The antibody covers a patch of helices and loops on an ArsC family reductase from Pseudomonadota. Lysines and arginines give this surface much of its character, with threonines and backbone groups offering hydrogen bonds between them.

Target: MTVLLYGIPNCDTVKKARTWLDANGVAYTFHDFKKQGVDEAMLRGWLKHVPLATLLNRKGTTWRTLSDADKARAEQEAGAIALMQQSPSLIKRPVLAHDGKVMVGFSADQYAGQF

Starting antibody Fv: VH: EVQLVESGGGLVQPGGSLRLSCAASGFELSHYEMNWVRQAPGKGLEWVGEILNFDVDFTTHYAESVKGRFTISRDDSKNSLYLQMNSLKTEDTAVYYCARLRYDDQSEADPLYLEQPWGQGTTVTVSS VL: DIVMTQTPLSLSVTPGQPASISCKSSQSLVDSEGDDELNWVLQKPGQSPQRLIYEASNRDSGVPDRFSGSGSGTDFTLKISRVEAEDVGVYYCMQTLKYVTFGQGTKLEIK

Folding the sequences together gives this model.
Amino acid sequence: MTVLLYGIPNCDTVKKARTWLDANGVAYTFHDFKKQGVDEAMLRGWLKHVPLATLLNRKGTTWRTLSDADKARAEQEAGAIALMQQSPSLIKRPVLAHDGKVMVGFSADQYAGQF
Amino acid sequence: EVQLVESGGGLVQPGGSLRLSCAASGFELSHYEMNWVRQAPGKGLEWVGEILNFDVDFTTHYAESVKGRFTISRDDSKNSLYLQMNSLKTEDTAVYYCARLRYDDQSEADPLYLEQPWGQGTTVTVSS
Amino acid sequence: DIVMTQTPLSLSVTPGQPASISCKSSQSLVDSEGDDELNWVLQKPGQSPQRLIYEASNRDSGVPDRFSGSGSGTDFTLKISRVEAEDVGVYYCMQTLKYVTFGQGTKLEIK
């Protein structure tokens, strides 16, 4: 089973997730949003498993700096997908994809429950 | 332990320059929005400016009273924040604090986003 | 700019009695998640400011339960159910929705 971890490597929560996976002997492939990009199929795949409100970061710095028009676009899934592709920092991180399941964010207890 | 320590305050003449430093420990500055706040003697708290996080390429914003004279910068290798103050006025006399003022819910399991550290402050006096 | 207005600016309270401080903002402080970006900060004599309340009503760790925050949108209140000598200082409301703005401060004294 392939374990896929997605995010931005300098983020504290991504570092914590990687540290936990390493310490628990879980092999994974890391996808760097900034270097490797984010395509529509990836986002739509995650949204089959988690709600948009779970995936879209509306509390962070990037969201706060968006225009009112762009914030309004994000009320619809298609607009939110476009924004997350343009600005990957709008994607809550890390995203863990494993065994047909998708998790957003990091919790040691939740990760322990997966493996 | 999360800590912020300011330094670099002192006495300077009107029109002069001064650079304040803020050393952070217990967290990585690049993940957070950071702020400078000042307090003139016997007065209330006044926001000076902010430097945003990595996600938006560390964009800066300033209060109108300091715009064009003050510059916020950072050095991630030293986990430090700076305030460059130019063309100082007597009105700039204050205790200067660096602070992390914003709650950002990235993860329930990360208690660092709940903490709001302020430094101890460093005093700047602008006088002839 | 969001303007924050506190009342009263000075408050003298007999120990054991309640205190109430009002804060009004010039525009709504509700963020995209529906949370109020309103904080209460205390500066005790000779100390750095410390946050007491975040998101209008949540106490920080270690803040006594005699402190409570309430309100939403543009109107907010900090209450101290029974004032103690250690509560003296200057109380600020602080908005963090658009940049950062402080109220003028409310000086609380024991009479």

Every structure here is computed, and every effect comes from comparing predicted interfaces rather than from measurement. Numbering is sequential along each chain, and residues without a heavy-chain or light-chain label are the target's. Each mutant is made from, and compared with, the best design so far, called the parent.

The first mutant combines heavy-chain E33D with light-chain S32M. The CDR-H1 glutamate hydrogen-bonds to Thr61 and forms a salt bridge with Arg64; the CDR-L1 serine hydrogen-bonds to Arg58 and Trp63. Predicted binding is unchanged, and the parent stays. The replacements lose the arginine contacts but still touch Thr61 and Trp63, which may suffice.

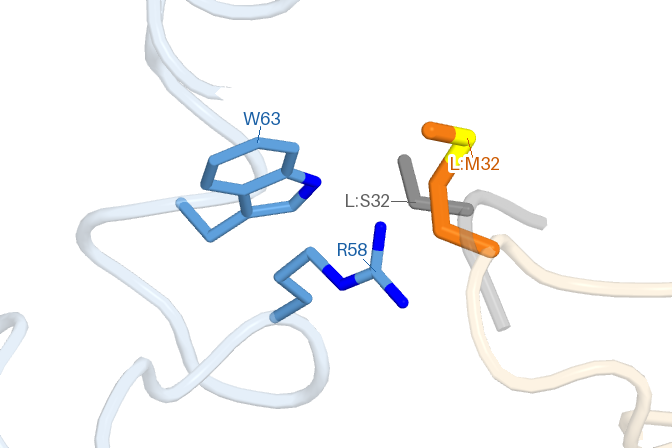
Light-chain S32M beside Arg58 and Trp63, with the old side chain gray, the new one orange and target residues blue. In every panel, a dashed line is a polar contact in that particular model; some don't hold up in repeat predictions, and the text doesn't count them.

Heavy-chain V56W alters a CDR-H2 valine resting against Thr61 and Thr62, while light-chain S32F replaces the serine at Trp63. This mutant is a far poorer predicted binder and is dropped. It cannot be placed reliably on the target, perhaps because one or both rings are too bulky.

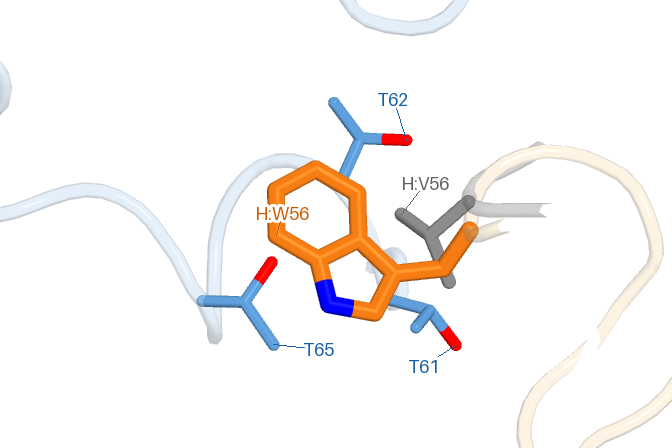
Heavy-chain V56W with Thr61, Thr62 and Thr65.

In CDR-H3, heavy-chain R102Q neutralizes an arginine lying against the similarly charged Arg64. The prediction is about level, so the parent remains. Glutamine still touches Arg64, and heavy-chain Asp104 gains a hydrogen bond to Asn57. Relieving this repulsion apparently offers little by itself.

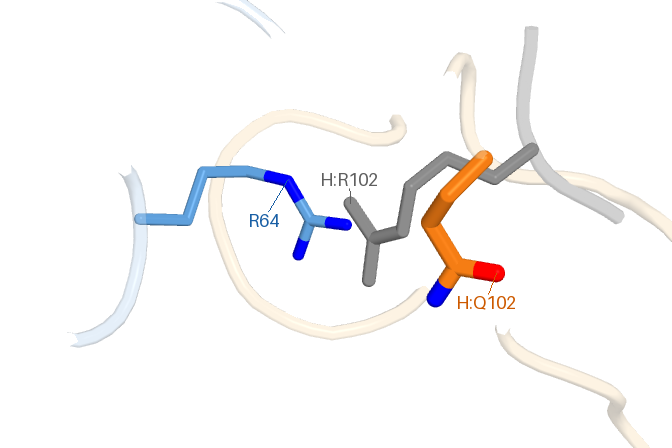
Heavy-chain R102Q beside Arg64.

Heavy-chain Y32N replaces a CDR-H1 tyrosine that only grazes Asp12. The mutant is neither a better nor a poorer predicted binder and is set aside. Asparagine makes no lasting contact, suggesting that the ring contributes little.

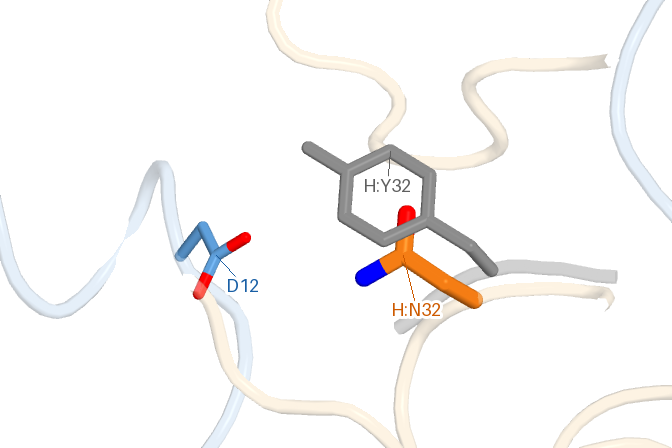
Heavy-chain Y32N near Asp12.

Heavy-chain V56A and light-chain S32P revisit the valine on the threonine pair and the serine bonded to Arg58 and Trp63. The result is a much poorer predicted binder, with no dependable placement. Alanine may leave a gap, while proline lacks both hydroxyl and backbone NH and may distort its loop.

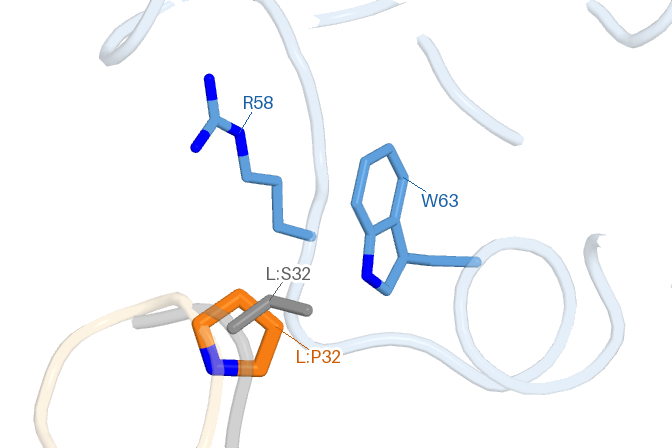
Light-chain S32P with Arg58 and Trp63.

Heavy-chain E33S/V56D changes two residues that meet Thr61, one of which also pairs with Arg64. It too is a far poorer predicted binder whose position is uncertain. Plausibly, serine is too short to hold Thr61, or aspartate pays a penalty for burying charge where valine sat.

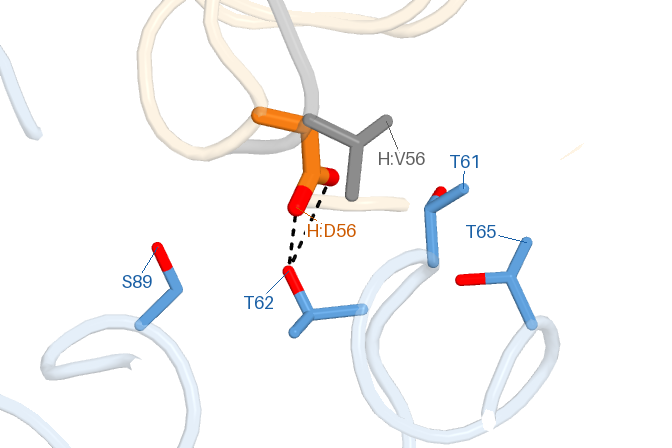
Heavy-chain V56D with Thr61, Thr62, Thr65 and Ser89.

Heavy-chain E28S/H31Q lies in CDR-H1, where the glutamate pairs with Lys15 but sits near the acidic Asp12, and the histidine bonds to the backbone of Asn10 and Cys11. This is a better predicted binder and becomes the parent. The serine's backbone bonds to Asp12, while glutamine lies against Cys11 and Asp12 and bonds to the latter's backbone. Trading repulsion for hydrogen bonds probably helps, though neither mutation is tested alone.

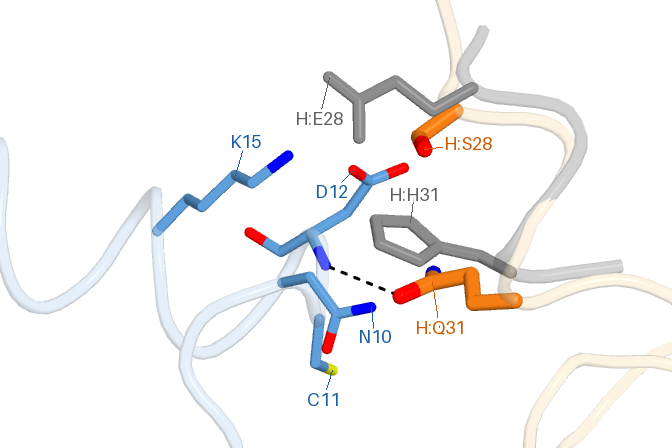
Heavy-chain E28S/H31Q with Asn10, Cys11, Asp12 and Lys15.

Heavy-chain R102D reverses the charge beside Arg64, and light-chain E37A removes a CDR-L1 carboxylate paired with Lys59. Together they give a far poorer predicted binder. Aspartate does form a salt bridge with Arg64, but alanine makes no steady contact, and heavy-chain Asp105 also leaves Lys59. The losses at the lysine may outweigh the new pair.

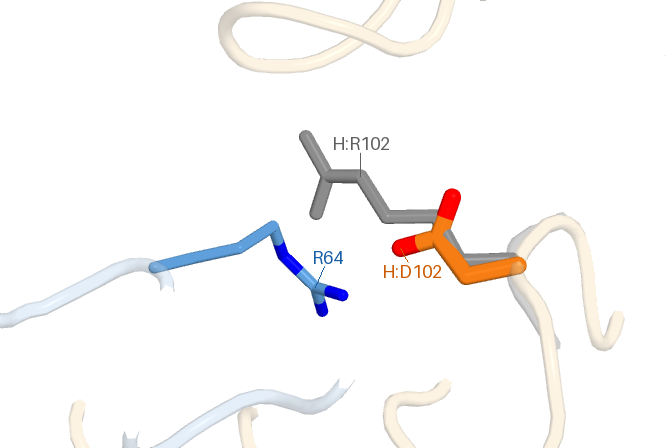
Heavy-chain R102D beside Arg64.

Heavy-chain D55E/S107N changes a CDR-H2 aspartate that touches Ser89 and pairs with Arg93, and a CDR-H3 serine that brushes Thr13. A far better predicted binder results, and both mutations are kept. Glutamate retains those contacts and adds hydrogen bonds to the side chain and backbone of Thr62. Asparagine settles against Thr13 and Phe106, bonding to the latter's backbone. Extra reach at either position could explain the gain.

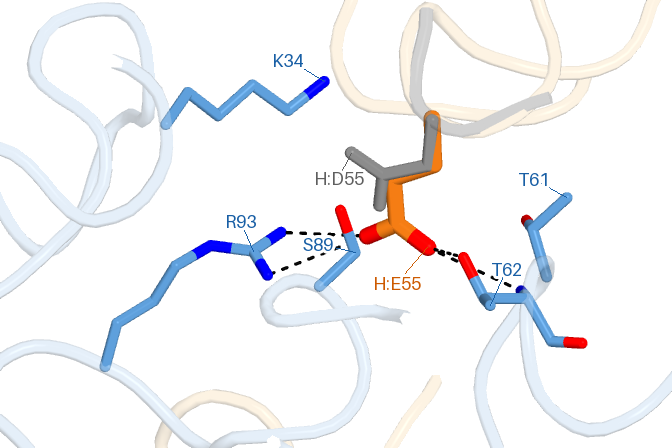
Heavy-chain D55E with Thr62, Ser89 and Arg93.

Heavy-chain L112N replaces a CDR-H3 leucine that scarcely reaches Lys16. The mutant is a better predicted binder and is carried forward. Asparagine has no stable target contact, so the benefit is probably indirect. The backbones of heavy-chain Gln106 and Ala109 now bond to target Thr13 and Lys16 respectively, and heavy-chain Phe54 shifts from Ile8 to Asn10, although contacts with Asp12 and Lys59 are lost.

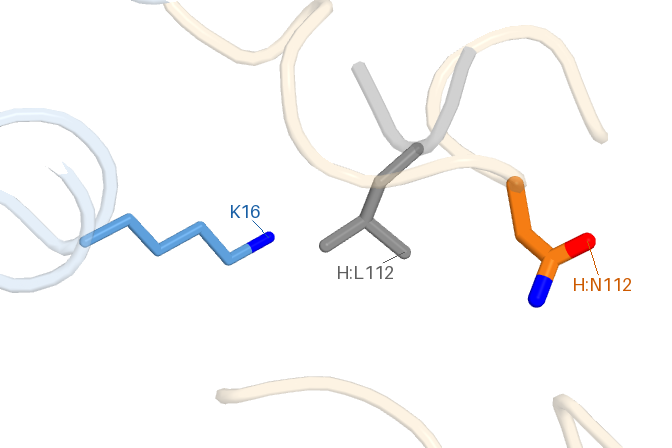
Heavy-chain L112N near Lys16.

Heavy-chain R102K/D104T alters the arginine against Arg64 and a CDR-H3 aspartate that bonds to Asn57 and touches Gly60. The pair makes a much poorer predicted binder. Lysine hardly meets Arg64, threonine loses the Asn57 bond, and the light chain gives up a hydrogen bond and a salt bridge to Arg58. These polar losses are the likely cost.

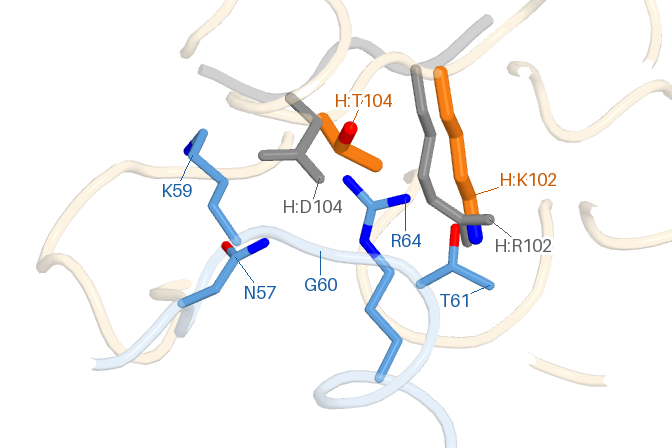
Heavy-chain R102K/D104T with Asn57, Gly60 and Arg64.

Heavy-chain R102S/D105I changes the same arginine and a CDR-H3 aspartate with no steady partner. This mutant is a better predicted binder and takes over as parent. Serine makes little contact with Arg64, while isoleucine lies against Lys59 and shares a backbone-to-backbone hydrogen bond with it. The two intervening binder residues gain bonds to Arg64 and Thr61. The loop seems to fit more closely, though the credit cannot be divided.

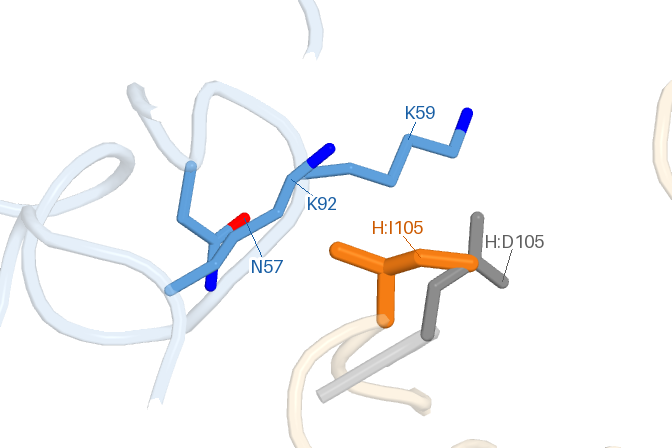
Heavy-chain D105I with Asn57, Lys59 and Lys92.

Heavy-chain Q106E accompanies light-chain D35E. The CDR-H3 glutamine touches Cys11 and bonds to Thr13 and the Arg93 backbone; the CDR-L1 aspartate pairs with Lys59. The mutant is a poorer predicted binder. Heavy-chain Glu106 gains a salt bridge to Arg93 but loses Cys11 and the side-chain bond to Thr13, and light-chain Glu35 only skims Lys59. Placement of a charge apparently matters as well as its sign.

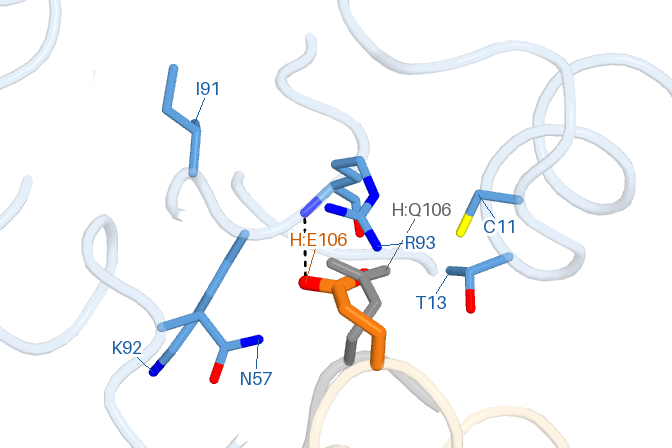
Heavy-chain Q106E with Cys11, Thr13, Lys92 and Arg93.

Heavy-chain Q31S/Y103E replaces the glutamine now bonded to the backbone of Asn10 and Asp12, and a CDR-H3 tyrosine resting on Lys59. A poorer predicted binder follows. Glutamate adds a salt bridge to Lys59, but serine retains only a bond to Asp12. Another acid at an already well-paired lysine may not repay the loss of the amide or the ring.

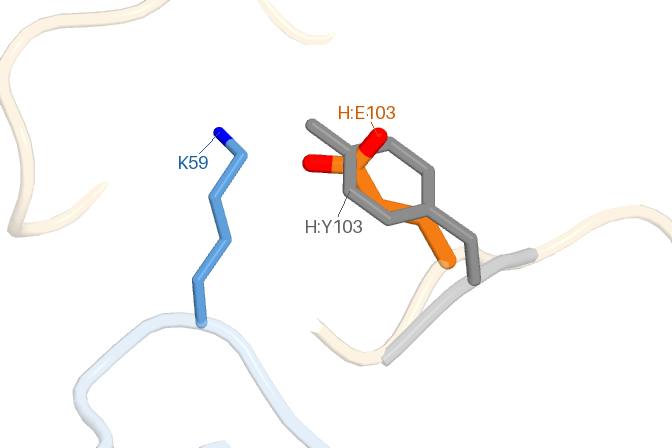
Heavy-chain Y103E beside Lys59.

Heavy-chain Q106Y and light-chain E55Y replace the glutamine spanning Thr13 and Arg93 and a CDR-L2 glutamate paired with Lys59. This is a far poorer predicted binder. Heavy-chain Tyr106 meets Asn57, Lys92 and Arg93 but abandons Cys11 and Thr13, while light-chain Tyr55 offers Lys59 a hydrogen bond in place of a salt bridge. Either loss could be responsible.

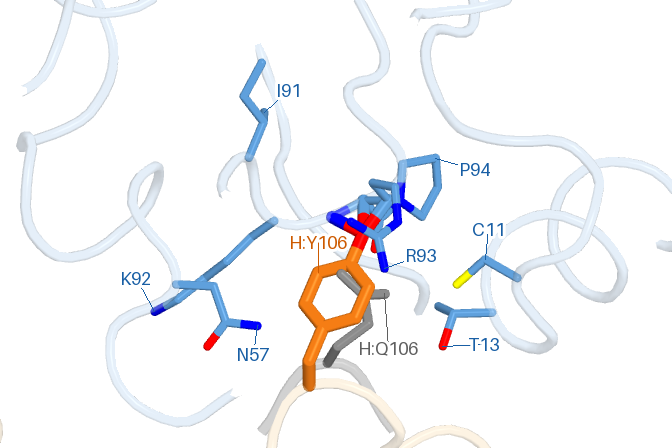
Heavy-chain Q106Y with Cys11, Thr13, Asn57, Lys92 and Arg93.

Heavy-chain F54M/I105D exchanges the CDR-H2 ring on Asn10 and Cys11 and returns the isoleucine on Lys59 to aspartate. The mutant is a much poorer predicted binder, and the parent stands. Methionine touches only Asn10; aspartate pairs with Lys92 and still touches Lys59 but loses the backbone bond. Again, a new salt bridge seems not to compensate for a looser fit.

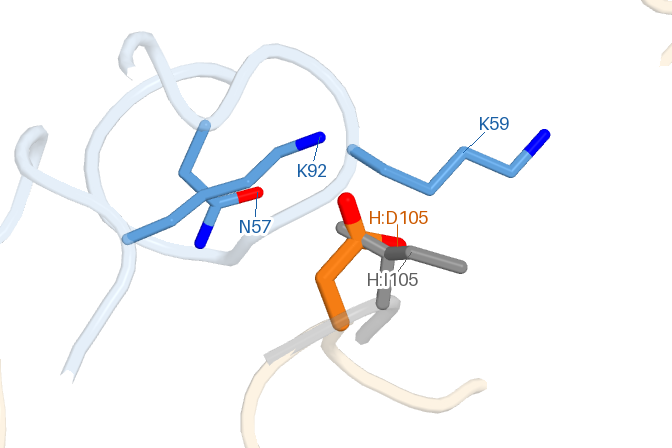
Heavy-chain I105D with Asn57, Lys59 and Lys92.

The best design overall carries heavy-chain E28S/H31Q/D55E/R102S/D105I/S107N/L112N with an unchanged light chain, and is a far better predicted binder than the start.

Final sequence: VH: EVQLVESGGGLVQPGGSLRLSCAASGFSLSQYEMNWVRQAPGKGLEWVGEILNFEVDFTTHYAESVKGRFTISRDDSKNSLYLQMNSLKTEDTAVYYCARLSYDIQNEADPNYLEQPWGQGTTVTVSS VL: DIVMTQTPLSLSVTPGQPASISCKSSQSLVDSEGDDELNWVLQKPGQSPQRLIYEASNRDSGVPDRFSGSGSGTDFTLKISRVEAEDVGVYYCMQTLKYVTFGQGTKLEIK

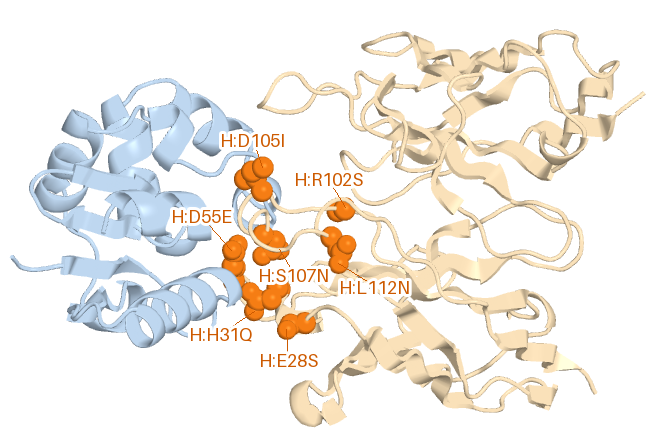
The final complex, with the target pale blue, the binder pale orange and side chains that differ from the start as orange spheres.

On this target, the predictions favor surrounding Lys59 with acids (light-chain Asp31, Asp35, Glu37 and Glu55) and with nonpolar surface (heavy-chain Tyr103 and Ile105). They favor a glutamate at heavy-chain 55, long enough to span Thr62 and Arg93, and a compact hydrophobic valine at heavy-chain 56. Hydrogen bonds carry much of the remaining interface: heavy-chain Glu33 and Asn53 to Thr61, heavy-chain Asp104 to Asn57, and glutamines at heavy-chain 31 and 106 to the stretch from Asn10 to Thr13. Small, neutral polar residues suit heavy-chain 28, 102 and 112.

Because most mutations come in pairs, the cautions are inferences. The predictions disfavor disturbing the light-chain acids around Lys59, replacing heavy-chain Val56 with something bulky, tiny or acidic, and gaining a salt bridge at the expense of existing hydrogen bonds and packing.